Interviewer: The target is the 16S rRNA (guanine(966)-N(2))-methyltransferase RsmD from Chloroflexota.

Target sequence: MTMRITGGSARGHQLKVPRSQRVRPTTDRTREAVFSILASLATRWSRCLDLFAGSGALGIEALSRDVEWADFVDQDHRCCAIIEQNLEKVGFAGKAHVYCCAVTKALTFLESEYDIIFLDPPYADQSLGNLMTQLAKSKLIGSESLVIAFHSSRSPLQESYDSLSSIKERRYGDTSISIYHKETPS

Starting minibinder: MLKKLIKKLYKQGKIDERQFKNLMKLLKQIEKAEKKLKKKGGNDEKIIEEIKKLFRKIIMYLKIILA

Predicted structure:
């Protein structure tokens, strides 16, 4: 099983996969399905945040599909090195920054809004709900931002976390995606 | 027109009750903002931008639901 960019300027490039992701890979099919939804939106995307980035496939796919900048966060230094190698391989190193630290820490020092935020935490991470709430209260989410959470189909997410409200959940086998936006205050 | 479309999608089962309620809430916010804009003579740039953002949210919501 290979991990490949499915569309855009880097389509077909094979990405290096961390050993930790080889047991539970988010498939090219699932990633393509997410980006097919995003492509249907006639919206310019400037900044993407890839949390629990692993190989960086989500953020790199976004860059390949003309997102202007991607920040990547992973606490595992081996994953961070792989993300940097993949960015260099596809020629996107100048459009990205890799933060090798815990996601909870990154949410305290990142200061700019993102148009798209991906969360793909390790299987059965019981802290995902707390992270969603922390993210909802942060400066990283604006009124037009989308938050896309990847989670086990066996562990459904809540319909809301503070000001984040679910738009849709899609099941792709054992992995589900849940798409959220920030509610406009009444 | 957009309200009729959303009601039609709900009756057809293409959006669920929660999605319907969220879309109707956004429409109500647009109607409120349009009334506020009319009272100010139609030239308040902040209110116009608010209305545009709300319409973009409805379109985004529908595209994600129906994609």
């Amino acid at each position: 099983m290979t991990m490949r960019i499915t569309g855009g300027s880097a389509r077909g490039h094979q990405l290096k996969v961390p050993r930790s992701q080889r047991v539970r890979p988010t498939t090219d099919r699932t990633r393509e399905a997410v980006f097919s939804i995003l492509a249907s939106l006639a919206t310019r995307w400037s900044r993407c945040l890839d949390l629990f980035a692993g190989s960086g496939a989500l953020g790199i796919e976004a860059l390949s599909r003309d997102v202007e900048w991607a920040d990547f966060v992973d606490q595992d230094h081996r994953c961070c090195a792989i993300i940097e190698q993949n960015l260099e391989k596809v020629g996107f190193a100048g459009k990205a920054h890799v933060y090798c630290c815990a996601v909870t820490k990154a949410l305290t020092f990142l200061e700019s809004e993102y148009d798209i935020i991906f969360l793909d935490p390790p299987y059965a991470d019981q802290s995902l709900g707390n992270l969603m709430t922390q993210l909802a209260k942060s400066k990283l989410i604006g009124s037009e931002s989308l938050v896309i959470a990847f989670h086990s189909s066996r562990s459904p997410l809540q319909e809301s976390y503070d000001s984040l409200s679910s738009i849709k959940e899609r099941r792709y086998g054992d992995t589900s995606i849940s798409i959220y936006h920030k509610e406009t205050p009444s | 027109m957009l309200k009729k479309l959303i009601k039609k999608l709900y009756k057809q089962g293409k959006i669920d009750e929660r999605q319907f309620k969220n879309l109707m809430k956004l429409l109500k916010q647009i109607e409120k903002a349009e009334k506020k804009l009319k009272k100010k003579g139609g030239n308040d740039e902040k209110i116009i931008e608010e209305i545009k953002k709300l319409f973009r949210k409805i379109i985004m919501y529908l595209k994600i639901i129906l994609a």

Designer: All the structures and outcomes here are computed rather than measured, and real binding may differ.

Interviewer: The first step makes the replacements K53Q and R56L in the binder. Do they reduce its predicted affinity?

Designer: Yes, sharply, and the variant has no reliable pose. On the binder's third helix, K53 only grazes the target's S143 and E144, while R56 forms a salt bridge with E144. Removing positive charge beside that acidic residue may be the problem. The starting design stays.

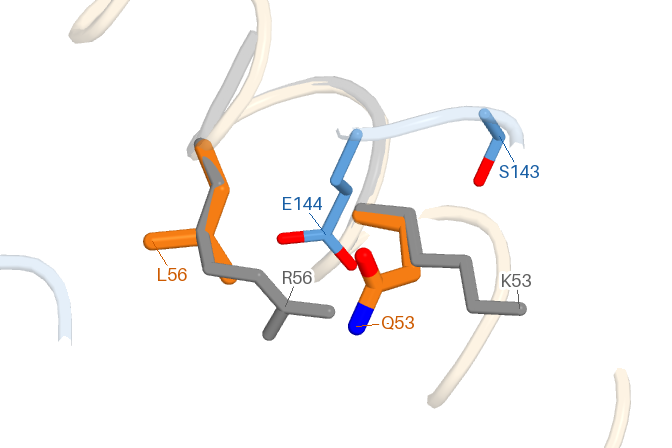
K53Q and R56L overlaid on the earlier pose near target S143 and E144, with old side chains gray, new ones orange and target residues blue. Dashes in these pictures mark polar contacts in a single prediction; the discussion ignores those that don't recur across predictions.

Interviewer: Do K57E and K63L, on the same helix, favour or disfavour binding?

Designer: They strongly disfavour it in the prediction, again leaving no dependable pose. K57 hydrogen-bonds to target T184 and the backbone of K182, and K63 to the backbone of target S40. Neither new side chain can normally donate such bonds, and glutamate also reverses the charge. Either could be responsible, and neither is kept.

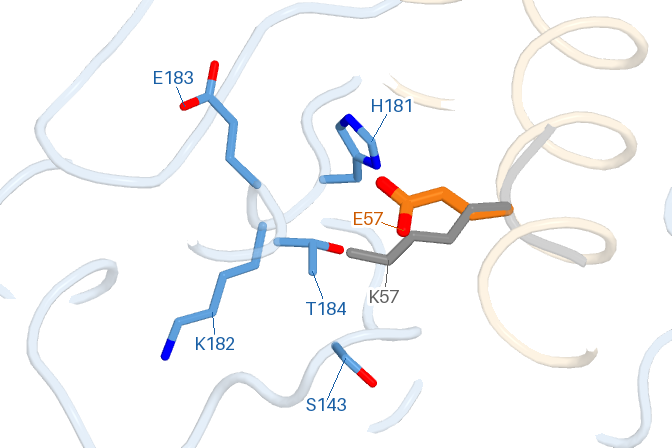
K57E overlaid on the earlier pose, beside target S143, K182 and T184.

Interviewer: Do R18H and N22L, on the second helix, leave binding better or worse?

Designer: Far better, as modelled, and this becomes the best design so far. H18 gives up arginine's salt bridge to target E159 but still lies against that residue and hydrogen-bonds to the S166 backbone. L22 rests on target S165, which asparagine hardly reached. Elsewhere, binder Y61 gains a hydrogen bond to target H181, and R56 loses its salt bridge. A closer fit along the target's strand may explain the gain, though the replacements can't be credited separately.

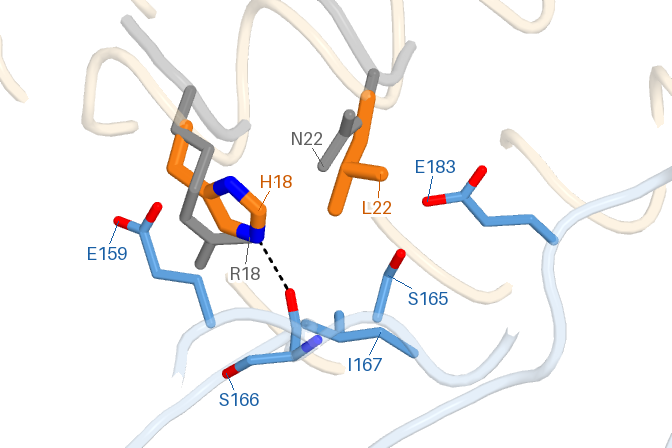
R18H and N22L with target E159, S165 and S166.

Interviewer: Building on that, does the binder attach better after E50R and K57H?

Designer: Yes, it is predicted to attach better, and both are carried forward. E50, on the third helix, had no lasting contact, whereas arginine reaches the backbone of target P185. H57 trades lysine's hydrogen bond to the target's K182 backbone for bonds to E144 and the S143 backbone, keeping contact with H181 and T184. Binder R56 also regains its salt bridge. Together they appear to hold the target's loop and tail more fully.

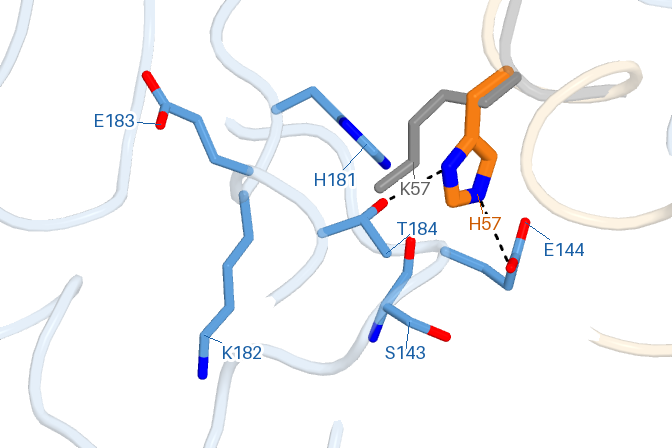
K57H among target S143, E144, H181, K182 and T184.

Interviewer: Are H18R and H57I expected to enhance or reduce affinity?

Designer: They are expected to do neither, so the best design so far stands. R18 keeps the bond to the target's S166 backbone. I57 loses histidine's hydrogen bonds but still sits against target H181, while binder Q29 picks up a bond to target T184, perhaps compensating. Neither histidine looks indispensable.

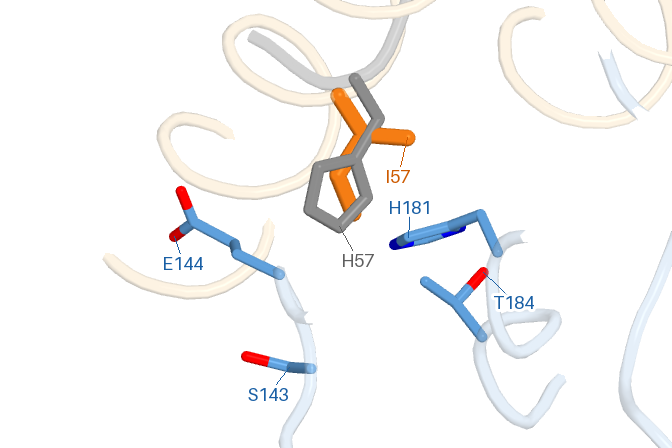
H57I with target S143, E144, H181 and T184.

Interviewer: Before I order Q19M with I65Y, do they hurt binding?

Designer: Yes, predicted binding suffers badly, and no trustworthy pose emerges. Both positions meet target I167: Q19 hydrogen-bonds to its backbone, and I65, near the binder's end, leans against it. Methionine cannot donate that bond, and tyrosine may be too bulky for the space. The pair is dropped.

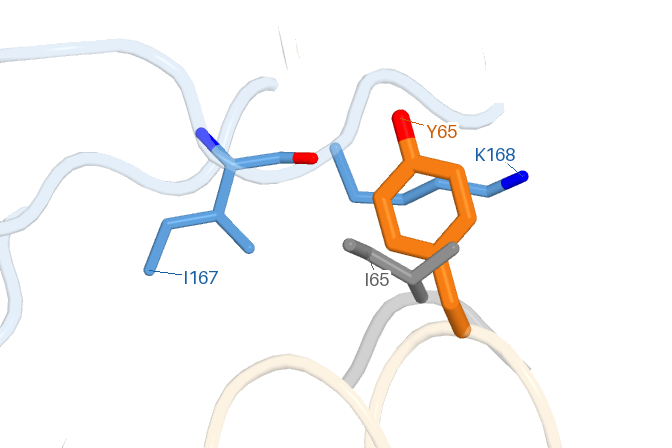
I65Y overlaid on the earlier pose, near target I167 and K168.

Interviewer: Do Q19V and R56M reduce affinity?

Designer: Yes, the model has it falling, so they aren't kept. V19 touches target I167 but cannot make glutamine's backbone bond. M56 loses the salt bridge to target E144 and finds no stable substitute. Some new packing by binder H18 and L22 apparently doesn't make up for the lost polar contacts.

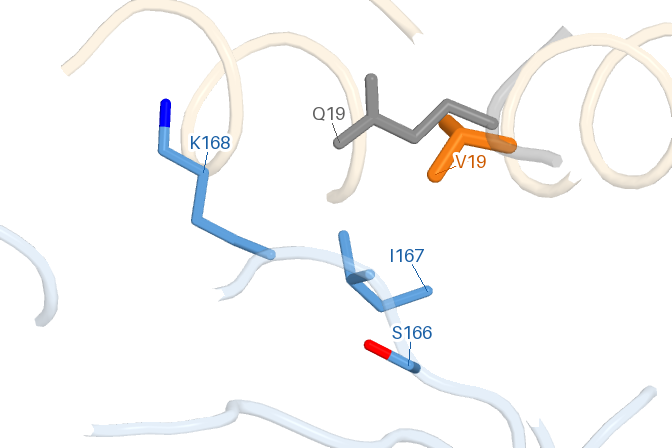
Q19V with target S166, I167 and K168.

Interviewer: Do H57I and Y61L favour or disfavour binding?

Designer: Neither, by the prediction, and the best design so far is unchanged. L61, on the third helix, covers target I167 and H181 as tyrosine did, without the hydrogen bond to H181. I57 lies against target S143 and E144, and binder Q29 and K53 form new hydrogen bonds, while some nonpolar contacts nearby loosen. Tyrosine's hydroxyl seems dispensable here.

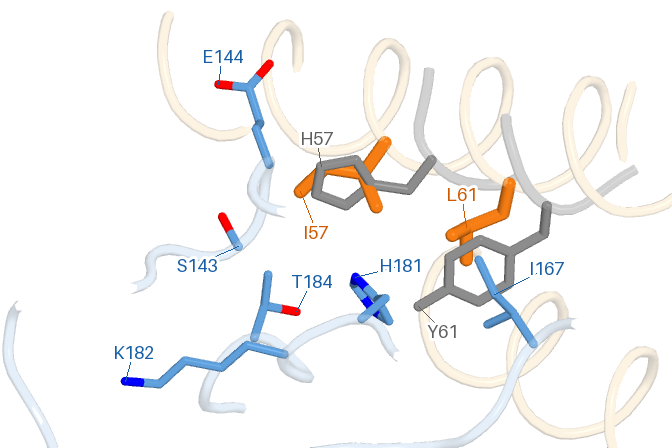
H57I and Y61L with target S143, E144, I167 and H181.

Interviewer: Do L54V and I65A leave binding better or worse?

Designer: Much worse, as computed, with no credible pose, and both are discarded. On the third helix, L54 rests on target T184 and I65 on target I167. Both replacements shorten a nonpolar side chain, so they probably leave gaps, though I can't say which matters more.

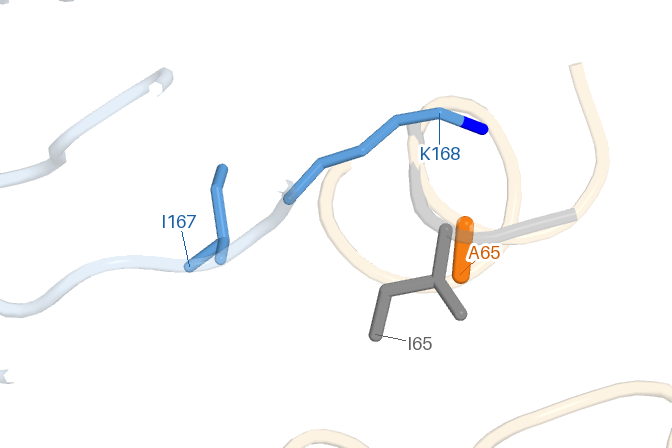
I65A near target I167 and K168.

Interviewer: Does the binder attach better with Q29E and L54F?

Designer: No, it is predicted to attach less well, so these go too. Q29, on the second helix, only brushes target T184 and P185, while glutamate hydrogen-bonds to S186 at the tip of the target's tail. F54 contacts target T184 just as leucine did. These contacts don't explain the decline.

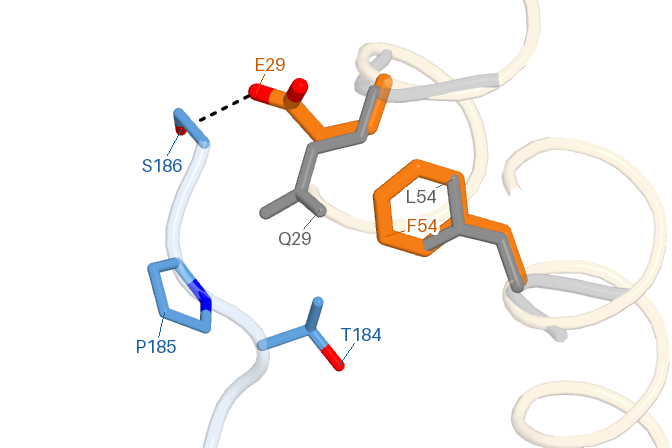
Q29E and L54F with target T184, P185 and S186.

Interviewer: Would H57I with Y61M enhance or reduce affinity?

Designer: The expected affinity is about the same, so nothing is carried forward. Like leucine, M61 covers target I167 and H181 without a hydrogen bond. I57 again meets target S143 and E144, with binder Q29 and K53 supplying new bonds. This supports the idea that position 61 mainly provides nonpolar coverage.

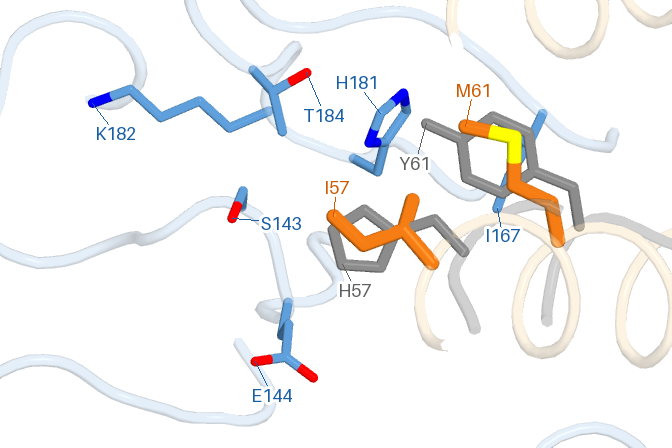
H57I and Y61M with target S143, E144, I167 and H181.

Interviewer: Would ordering H18K with A67E cost me any binding?

Designer: Yes, modelled binding weakens, and the pair is set aside. K18 gains a salt bridge to target E159 but loses the bond to the S166 backbone, which histidine and arginine both make. At the binder's last position, glutamate stays against target I37 and bonds to S36, but alanine's backbone hydrogen bond to target R170 disappears. The lost bonds may be worth more than the new ones.

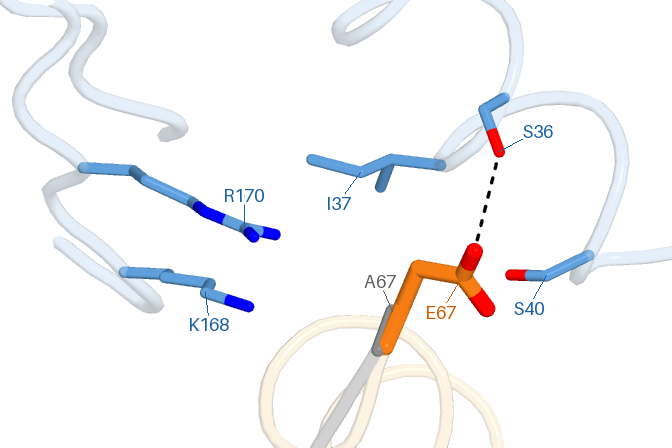
A67E with target S36, I37 and R170.

Interviewer: Do Y61W and K63L reduce affinity?

Designer: Yes, the predicted drop is large, with no settled pose, so neither stays. Tryptophan may crowd the spot where Y61 meets target I167 and H181. K63 lies along target L41, and although leucine might seem suited to that neighbour, K63L was also in an earlier variant that lost its pose. Either replacement could be the cause.

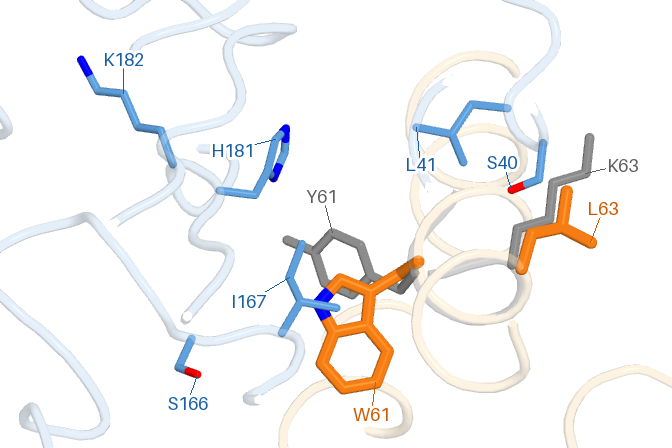
Y61W and K63L overlaid on the earlier pose, near target L41, I167 and H181.

Interviewer: Do L26Q and I65P favour or disfavour binding?

Designer: The model strongly disfavours them and finds no convincing pose, so they are dropped. L26, on the second helix, scarcely contacts target T184, but a polar residue there might disturb the binder's own packing. Proline removes the isoleucine that meets target I167 and is likely to distort the end of the third helix.

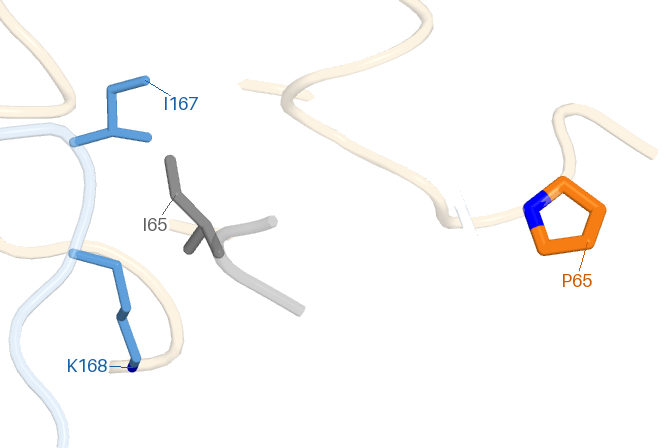
I65P overlaid on the earlier pose, near target I167 and K168.

Interviewer: Is binding better or worse with H18R and Y61V?

Designer: Far worse in the prediction, and neither is retained. R18 bonds to the target backbone at both S166 and I167, but V61 touches only I167 and no longer reaches H181. Binder R50 and L54 also lose their hold on the target's tail. Since H18R was tolerated earlier, valine is the likelier cause, perhaps being too short where leucine and methionine suffice.

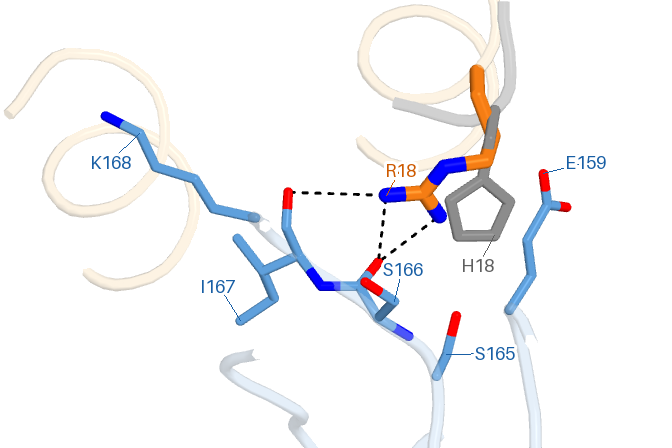
H18R with target E159, S166 and I167.

Interviewer: Does the binder attach better after L22V and R50K?

Designer: No, it is expected to attach far less well, and the pose becomes uncertain. L22 rests on target S165, and R50 bonds to the target's P185 backbone. Both replacements keep the general chemistry but shorten the side chain, so reach may matter at one or both sites. They are not kept.

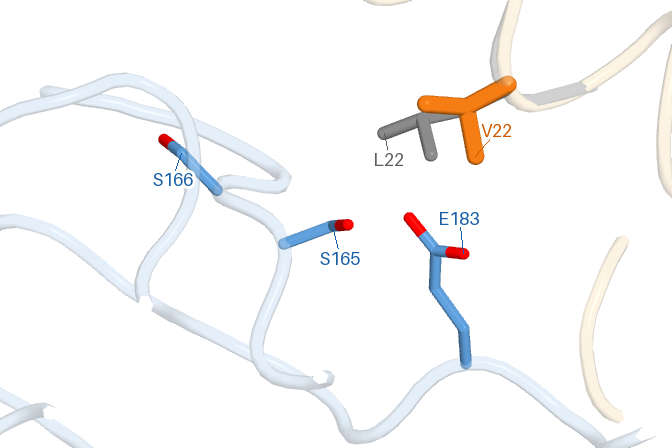
L22V overlaid on the earlier pose, near target S165, S166 and E183.

Interviewer: Which design is best overall?

Designer: The one carrying R18H, N22L, E50R and K57H. It has a confidently modelled interface and is predicted to bind far better than the start.

Final sequence: MLKKLIKKLYKQGKIDEHQFKLLMKLLKQIEKAEKKLKKKGGNDEKIIERIKKLFRHIIMYLKIILA

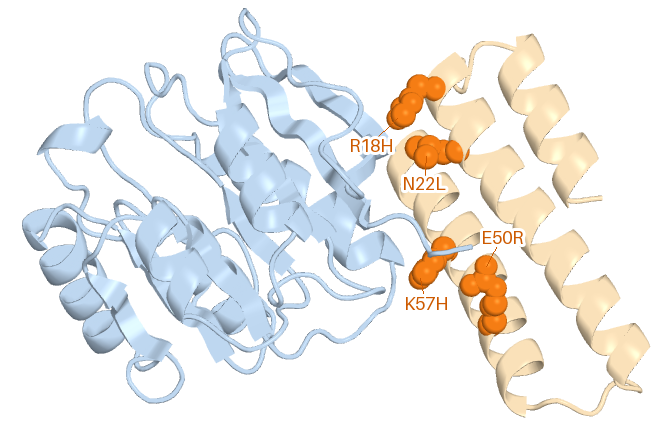
The whole final complex, with the target pale blue, the binder pale orange and side chains that differ from the start as orange spheres.

Interviewer: What does this target want from a binder?

Designer: The predictions favor a nonpolar face on the third helix, with binder M60, Y61, I64 and I65 covering target I37, L41, L146, I167, I179 and H181. Positions 60 and 64 were never varied, so their role is inferred from contacts. Position 61 seems to need enough length to span I167 and H181, as tyrosine, leucine and methionine do.

Around that face, they favor hydrogen bonds to the target's backbone: histidine or arginine at binder position 18 for S166, Q19 for I167, R50 for P185 and the backbone of A67 for R170. Binder L22 and L54 add packing on target S165 and T184, and R56 pairs with target E144. Position 57 accepts histidine or isoleucine.

They argue against shortening side chains at 22, 50, 54 or 61, replacing Q19 or I65, putting an acid at 57, and removing the positive charge at 56 or 63. Every replacement came with a partner, so each of these warnings is an inference about a pair.